The target is Sulfurtransferase TusB, from unclassified Gammaproteobacteria.

Target sequence, numbered from the first residue shown: MILHTINKPEKLLSCTELIEDSDLVLLMEDGVYLANDPIPGVVHALSTDVLARGFKILEKQKTKLIDYKEFVGLTCRADKICAWF

Starting binder, a nanobody, numbered the same way straight through: DVQLVESGGGLVQPGGSLRLSCAASESLFEYYSMAWYRQGPGEQRELVAVIPAPGRPAYADSVKGRFTISRDNAKNMVYLLMSNLRPEDTAVYYCNRYRGEPWGQGTQVTVSS

A model of the two together, with the target as the first chain:
């Protein structure tokens, strides 16, 4: 199980082919602009980055807002971390 | 509740240009990444370009430097400017949300001398 961190929305094409359904995804920095898109895996967004940008995550989206504590928890669960910045 | 209408296709010579348009009926259009896809004869539909809601577009390697995706959120429009067209660009072109459904009818682009 891989934790994919996505820091930029333009990495969408590069990363989606490599994300498995069981993988964890964290949208952070400008990557939070992808929060309403159907990205593979179990998708999270860093709440401070969403708030800082005033971005709206639509109610029907599965993307879960998390804080830094929960982010640390994701890193502990994953076997590897793949960063897309 | 989402309708997509592609237009602007046609027959063009190699090296030519076309501008495709897509009208989307999506009321929350500005919150989604939008994309152009294409499907050549006997091929699977492939992603050509994506434009995130905010942020820079990204392109498939086969079209980088030749195609430009853009959007007009006020009009719910997505565009694909295609330049320096090649015969291998011949396909039906579709617009959609990134990984979205359902699909429109598409617009045929044929590059042939």
């Amino acid at each position: 199980m891989i934790l994919h961190t996505i820091n930029k929305p333009e990495k969408l094409l590069s990363c989606t082919e490599l994300i498995e359904d069981s993988d964890l995804v964290l949208l952070m920095e400008d990557g939070v602009y992808l929060a309403n898109d159907p990205i593979p895996g179990v998708v999270h967004a860093l709440s401070t980055d969403v708030l800082a940008r005033g971005f709206k995550i639509l109610e029907k989206q599965k993307t879960k807002l998390i804080d830094y504590k929960e982010f640390v928890g994701l890193t502990c669960r994953a076997d590897k971390i793949c960063a897309w910045f | 509740d989402v309708q997509l209408v592609e237009s602007g296709g046609g027959l063009v010579q190699p090296g030519g240009s076309l501008r495709l348009s897509c009208a989307a009926s999506e009321s929350l259009f500005e919150y989604y990444s939008m994309a152009w896809y294409r499907q050549g004869p006997g091929e699977q539909r492939e992603l050509v370009a994506v434009i995130p809601a905010p942020g820079r577009p990204a392109y498939a390697d086969s079209v980088k430097g030749r195609f430009t995706i853009s959007r007009d959120n006020a009009k719910n429009m997505v565009y694909l400017l295609m330049s320096n067209l090649r015969p291998e660009d011949t396909a039906v072109y579709y617009c959609n949300r990134y990984r979205g459904e359902p699909w429109g009818q598409g617009t045929q682009v044929t590059v042939s001398s």

Every structure and every binding outcome described here is computed, not measured, so all conclusions are predictions.

The first mutant puts leucine in place of Tyr59, in the binder's second binding loop (CDR2). Predicted binding is unchanged, and the starting design remains the parent. Tyr59 sits at the edge of the interface, where it only grazes the target's Leu13, and the new leucine makes the same faint contact. A position that touches so little probably has little to offer, whether its side chain is an aromatic ring or a smaller greasy one.

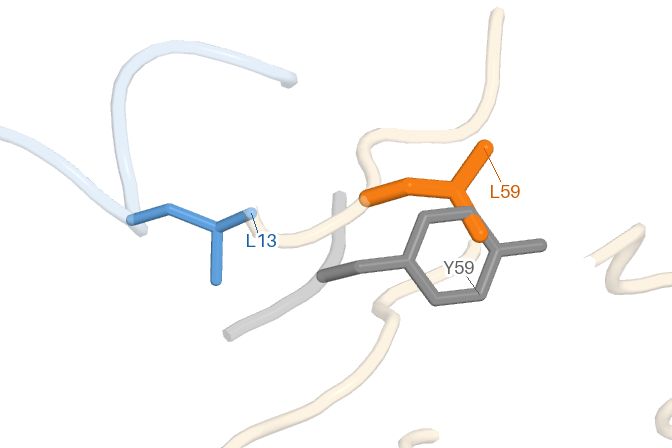
Leucine in place of Tyr59, with the old side chain in gray, the new one in orange and the target's Leu13 in blue. Throughout, dashed lines are the polar contacts of just the one model drawn; the discussion ignores those that don't recur across predictions.

The next mutant carries phenylalanine in place of Leu28, in the first binding loop (CDR1). It outperforms the parent in silico, by a plain margin, and becomes the new parent. Leu28 rests against the target's Leu58, a greasy residue in a loop, and Phe28 rests against the same residue. The contact partner does not change, so the likeliest reason for the gain is that a larger, aromatic side chain covers Leu58 more fully.

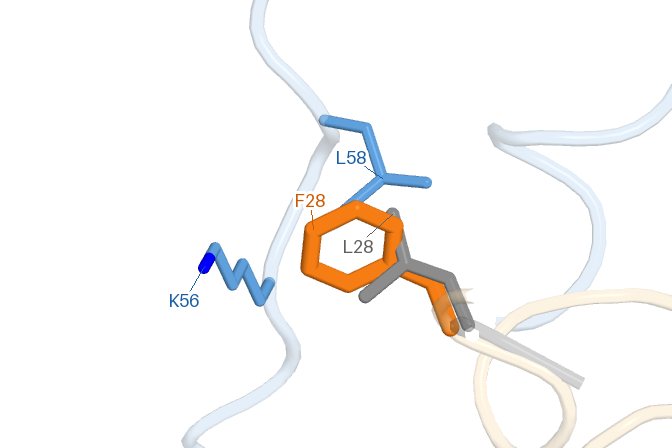
Phenylalanine in place of Leu28, beside the target's Lys56 and Leu58.

With Phe28 in place, the next edit is tryptophan in place of Tyr98, in the third binding loop (CDR3). Computed binding neither rises nor falls, and the parent stays. Tyr98 lies against the target's Leu12 and Thr16 on a helix and hydrogen-bonds to Thr16. Trp98 gives up that hydrogen bond but still covers both residues and reaches Asp37 and Pro38 as well. Meanwhile the binder's Arg99 loses its contact with the target's Pro40. The wider aromatic contact may roughly pay for what is lost.

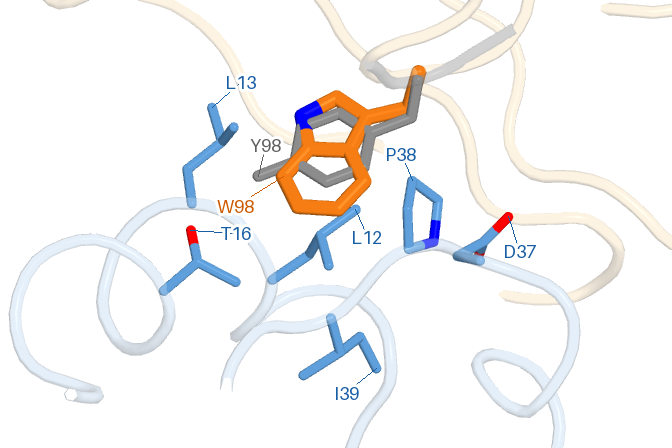
Tryptophan in place of Tyr98, with the target's Leu12, Leu13, Thr16, Asp37, Pro38 and Ile39.

This mutant returns to CDR1 and places aspartate where the parent has Phe28. It scores level with the parent, which is kept. Like the ring before it, Asp28 lies against the target's Leu58. On general grounds a charged side chain is a poor partner for leucine, so the contacts do not explain why nothing is lost. The result does suggest that position 28 is forgiving, and that the benefit of phenylalanine there should not be overstated.

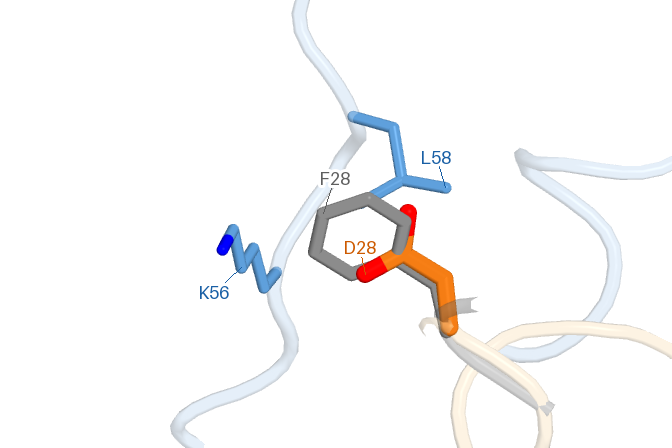
Aspartate in place of Phe28, near the target's Lys56 and Leu58.

Next comes glutamine in place of Tyr31, also in CDR1. The modelled interaction gets weaker, and the parent stands. The backbone of residue 31 hydrogen-bonds to the target's Asn36 in both versions, so that link survives the edit. What changes is the side chain: Tyr31 covers both Lys56 and Leu58, whereas Gln31 covers only Leu58. The binder's Pro54 also loses touch with the target's Phe55. The smaller, non-aromatic side chain probably leaves this loop region less well covered.

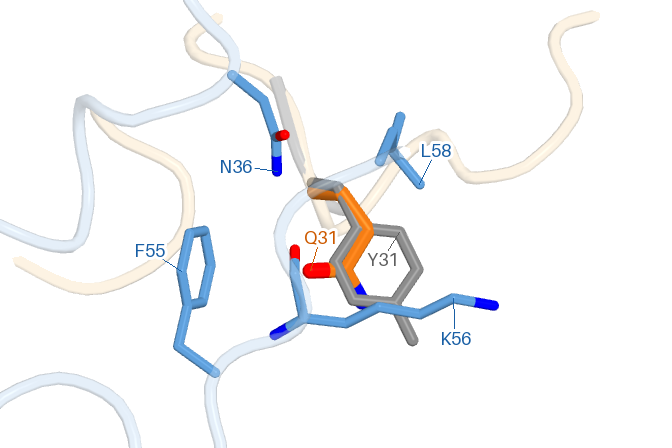
Glutamine in place of Tyr31, with the target's Asn36, Phe55, Lys56 and Leu58.

In the mutant that follows, proline stands in place of Arg56, in CDR2. Predicted binding is unchanged, so the parent is retained. Arg56 lies alongside the target's Glu10, an acidic residue on a helix, but forms no salt bridge with it in this parent. Pro56 lies against Glu10 too. If the arginine's charge is not being used, its removal would be expected to cost little, which fits the result.

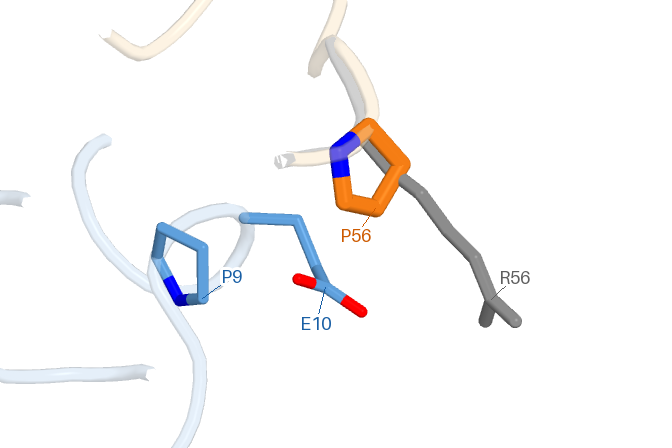
Proline in place of Arg56, beside the target's Pro9 and Glu10.

Glutamate in place of Tyr31 is tried next. It scores far below the parent, which is carried on. The contacts look just like those of the glutamine version: the backbone hydrogen bond to the target's Asn36 remains, Leu58 is still covered and Lys56 is lost. Loss of the aromatic ring can account for part of the drop. It cannot explain why glutamate fares so much worse than glutamine, especially since a negative charge near Lys56 might have been expected to help.

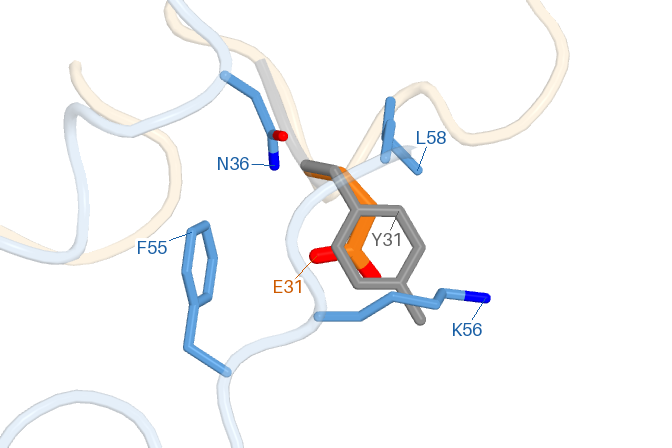
Glutamate in place of Tyr31, with the target's Asn36, Phe55, Lys56 and Leu58.

The neighboring residue changes in this mutant, with serine in place of Tyr32. It underperforms the parent in silico, and the parent remains. Tyr32 spreads over the target's Asn36 and Leu58. Ser32 only brushes those two residues and Asp37. A serine is small and polar, with far less surface to lay against a leucine, and that loss of cover is the probable reason for the weaker prediction.

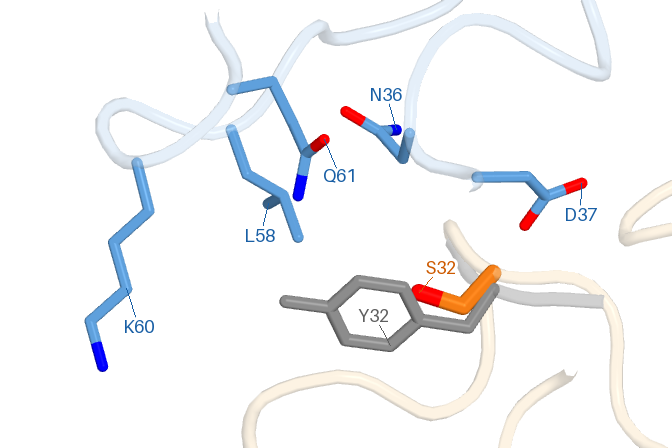
Serine in place of Tyr32, among the target's Asn36, Asp37, Leu58, Lys60 and Gln61.

Now glutamate takes the place of Ser33, at the inner end of CDR1. Computed binding goes down sharply, and the parent is unchanged. Ser33 holds the target's Asp37 twice, with a hydrogen bond from its backbone and another from its side chain. With Glu33 the model no longer settles on a dependable arrangement of the two proteins, so there are no new contacts to read. Glutamate is both bulkier than serine and negatively charged, like Asp37, and either property could be at fault.

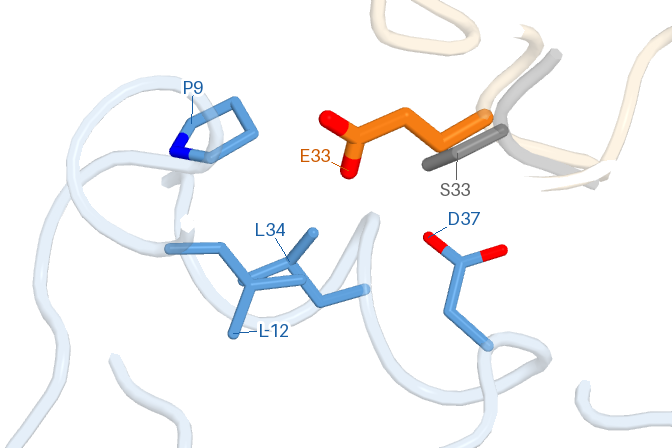
Glutamate in place of Ser33, near the target's Pro9, Leu12, Leu34 and Asp37.

Position 98 is revisited with arginine in place of Tyr98. The modelled interaction is far weaker than the parent's, and the parent is kept. Tyr98 covers the target's Leu12 and Thr16 and hydrogen-bonds to Thr16, but once arginine is there the predicted complex has no trustworthy geometry. Arginine is long and positively charged, and a charge is generally unwelcome against a greasy residue such as Leu12. That is a reasonable guess at the cause, though without a reliable model it cannot be checked.

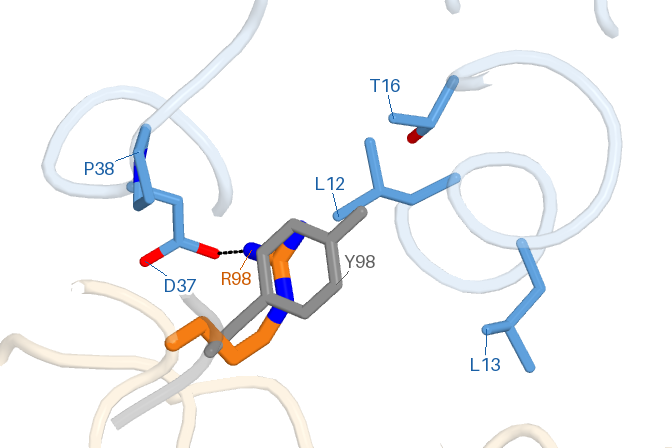
Arginine in place of Tyr98, with the target's Leu12, Leu13, Thr16, Asp37 and Pro38.

A further CDR2 edit puts isoleucine in place of Pro57. Predicted binding is reduced, leaving the parent as it was. Neither side chain does much at the interface, since both merely skim the target's Glu10. The visible change is nearby, where the binder's Pro54 loses its contact with the target's Phe55. Proline is more rigid than isoleucine, so the edit may act by altering the loop rather than by touching the target, but the contacts give only thin support for this.

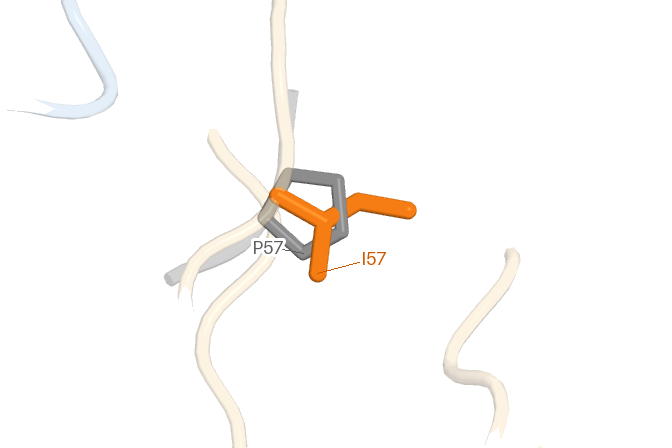
Isoleucine in place of Pro57, with no target residue close enough to be drawn.

Ser33 changes again, this time to arginine. The mutant scores far below the parent, which goes forward untouched. As with glutamate, the hydrogen bonds to the target's Asp37 can no longer be relied on, because no believable placement of the binder emerges. A positive charge could in principle have attracted Asp37, so repulsion between like charges cannot explain both failures. Size can: glutamate and arginine are each much larger than serine, and this spot probably lacks room for them.

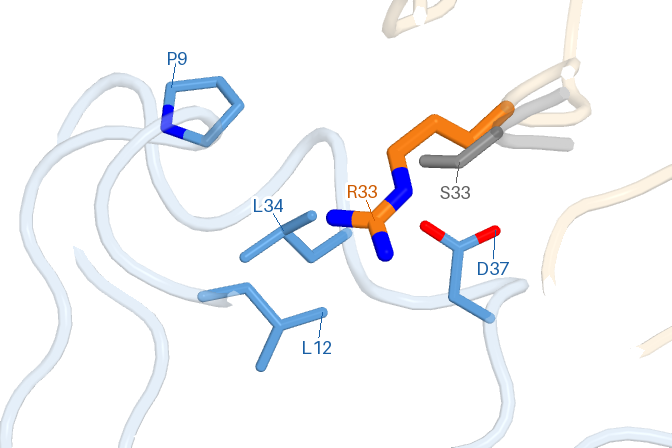
Arginine in place of Ser33, near the target's Pro9, Leu12, Leu34 and Asp37.

The next mutant has tryptophan in place of Tyr31. It falls below the parent in predicted binding, and the parent holds. Trp31 keeps the backbone hydrogen bond to the target's Asn36 and the contact with Lys56, and it gains Phe55, but it gives up Leu58. Elsewhere, the binder's Arg99 loses its contact with the target's Pro40. An aromatic ring alone is evidently not enough here. The larger tryptophan may sit less comfortably than tyrosine between these loop residues.

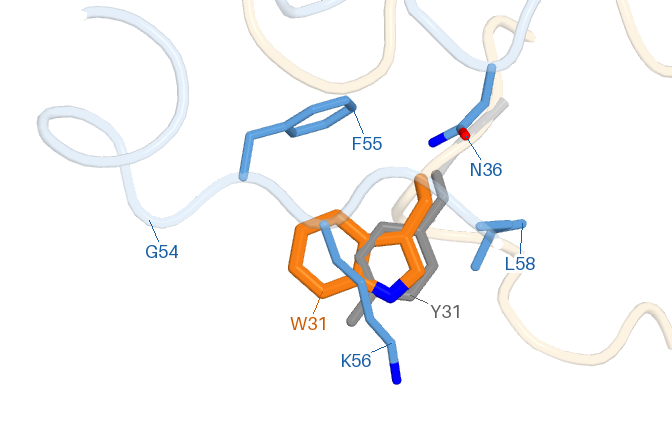
Tryptophan in place of Tyr31, with the target's Asn36, Gly54, Phe55, Lys56 and Leu58.

Asparagine in place of Tyr32 comes next. Computed binding goes down, and the parent is not replaced. The asparagine side chain makes a hydrogen bond to the backbone of the target's Asn36, which the tyrosine does not do in the parent. In exchange, the broad contact with Asn36 and Leu58 disappears. As with serine at this position, a small polar side chain does not make up for the missing ring, even when it finds a hydrogen bond of its own.

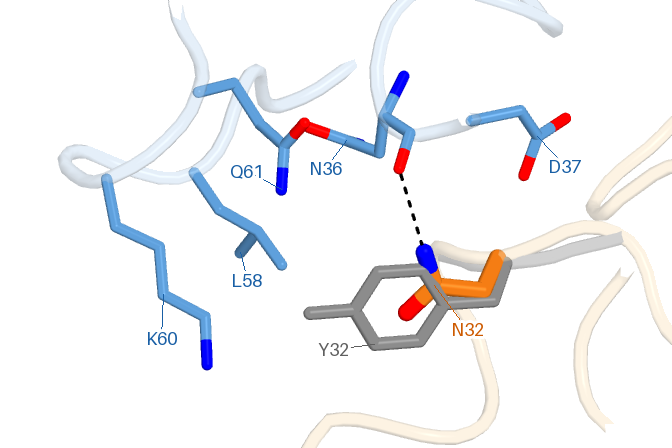
Asparagine in place of Tyr32, among the target's Asn36, Asp37, Leu58, Lys60 and Gln61.

Here isoleucine is placed where the parent has Tyr98. The mutant underperforms in silico, so the parent continues. Ile98 still covers the target's Leu12 and now meets Asp37, but it loses Thr16 altogether, both the contact and the hydrogen bond. The binder's Arg56 also comes away from the target's Glu10. Isoleucine is greasy but not aromatic, and it is smaller than tyrosine or tryptophan, so it probably covers this patch of helix less completely.

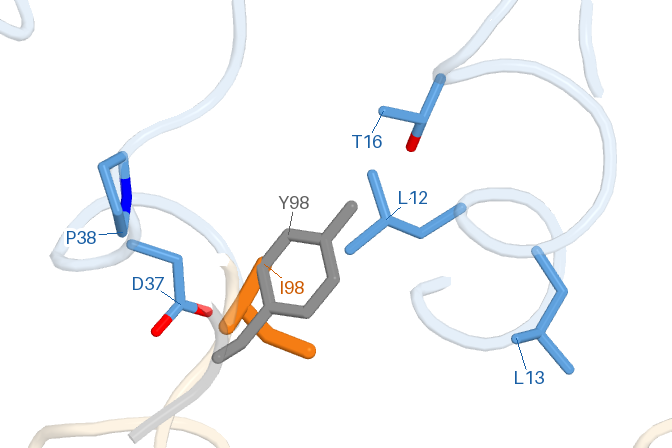
Isoleucine in place of Tyr98, with the target's Leu12, Leu13, Thr16, Asp37 and Pro38.

This mutant has tryptophan in place of Phe28. Its predicted binding matches the parent's, and the parent stays. Trp28 keeps the contact with the target's Leu58 and adds one with Lys56, yet the extra contact brings no computed benefit. Phenylalanine, tryptophan and aspartate all come out level at this position, which again suggests that the side chain here has only modest influence.

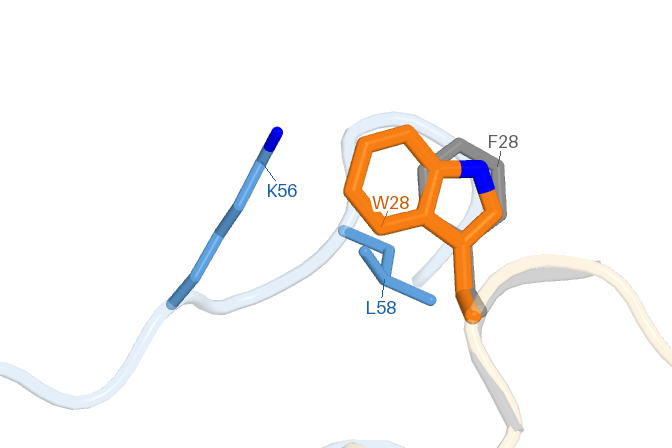
Tryptophan in place of Phe28, beside the target's Lys56 and Leu58.

In CDR2, phenylalanine goes in place of Pro52. The modelled interaction becomes much stronger, and this mutant becomes the parent, carrying both Phe28 and Phe52. Pro52 touches only the target's Pro9, while Phe52 covers Pro9, Glu10 and Leu34, all on helices. The surroundings shift too. The binder's Arg56 now lies against Pro9 and forms a salt bridge with the target's Asp30, and the side chain of Arg97 hydrogen-bonds to the backbone of Asn36. Some contacts are lost, namely Pro54 with Phe55, Arg56's packing against Glu10, and Ala58 with Leu13. The large ring filling a greasy site is the likely main reason, though the new polar links may contribute.

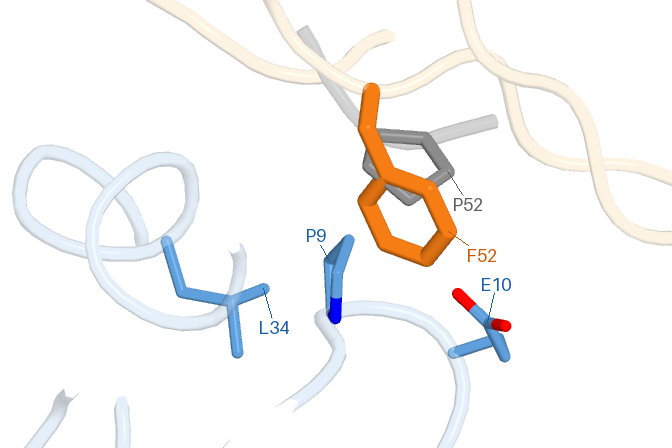
Phenylalanine in place of Pro52, with the target's Pro9, Glu10 and Leu34.

On this new parent, glycine is placed where Pro54 stood. It scores plainly above the parent and replaces it. Pro54 lies against the target's Tyr33, and Gly54, with no side chain to offer, hardly meets it. The binder's Ala53 takes over the contact with Tyr33. Glycine is the smallest and most flexible residue, so it may let the loop settle closer through its neighbor.

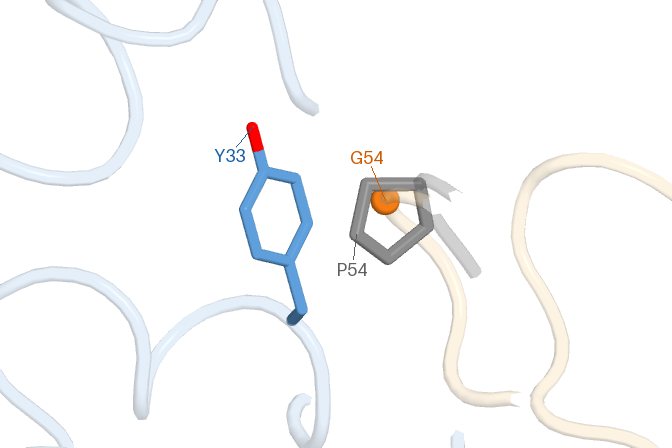
Glycine in place of Pro54, beside the target's Tyr33.

The next edit tests leucine in place of Phe52. Predicted binding is greatly reduced, and the parent with Phe52 is kept. Leu52 still touches the target's Pro9 and Leu34 but no longer reaches Glu10. Two contacts appear elsewhere, the binder's Leu47 with the target's Leu13 and a hydrogen bond from Tyr98 to Thr16, yet they do not rescue the mutant. Leucine is greasy but smaller and not aromatic, which suggests that the size and flatness of the phenylalanine ring matter here.

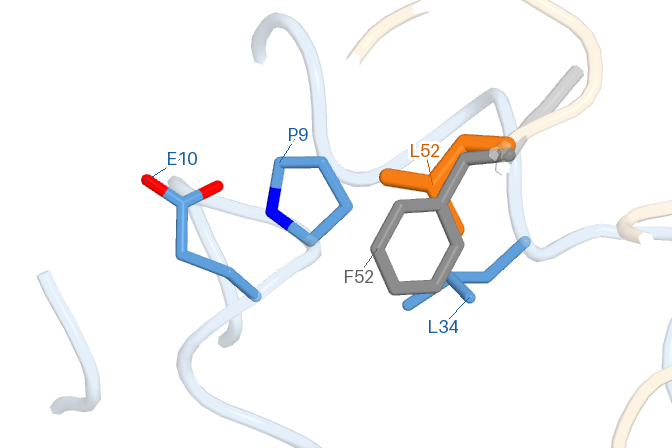
Leucine in place of Phe52, with the target's Pro9, Glu10 and Leu34.

The best design overall carries three edits, Phe28, Phe52 and Gly54, and its predicted binding is far better than that of the starting nanobody. Its sequence is: DVQLVESGGGLVQPGGSLRLSCAASESFFEYYSMAWYRQGPGEQRELVAVIFAGGRPAYADSVKGRFTISRDNAKNMVYLLMSNLRPEDTAVYYCNRYRGEPWGQGTQVTVSS

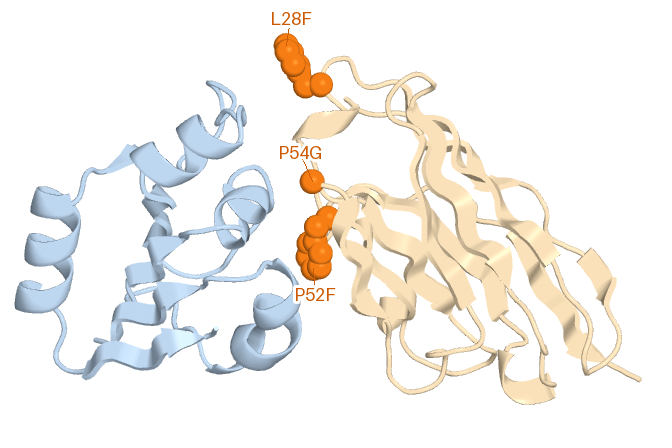
The whole final complex, with the target in pale blue, the binder in pale orange, and the side chains that differ from the start shown as orange spheres.

Taken together, the predictions favor a binder that lays aromatic side chains over the greasy parts of this target and keeps its small residues where space is tight. Position 52 matters most among the gains: phenylalanine covers Pro9, Glu10 and Leu34, while proline and leucine both fall far short. Position 98 favors a broad aromatic side chain against the helix around Leu12, with tyrosine and tryptophan equivalent, isoleucine weaker and arginine very poor. At positions 31 and 32 tyrosine is the best residue tried, facing Asn36, Lys56 and Leu58. Tryptophan does not substitute for it at 31, and small polar residues do not at 32.

Position 33 calls for something small that can hydrogen-bond to Asp37. Serine does this, and large charged residues of either sign appear to ruin the fit. Glycine at 54 is favored over proline, at least once Phe52 is present, perhaps because Ala53 can then meet Tyr33 and, in the final model, Phe55. Position 28 leans toward phenylalanine over leucine but tolerates tryptophan and aspartate, so it is a minor lever. Position 59 seems indifferent to the one change tried, and proline at 57 is better left alone.

Charge is predicted to help where it meets its opposite. In the final model Arg56 bridges to Glu10 and Asp30, although proline at 56 costs nothing in the earlier parent, and its value beside Phe52 is untested. Arg97 and Arg99 reach the backbone of Asn36 and Pro38, but neither has been varied, so their importance remains open.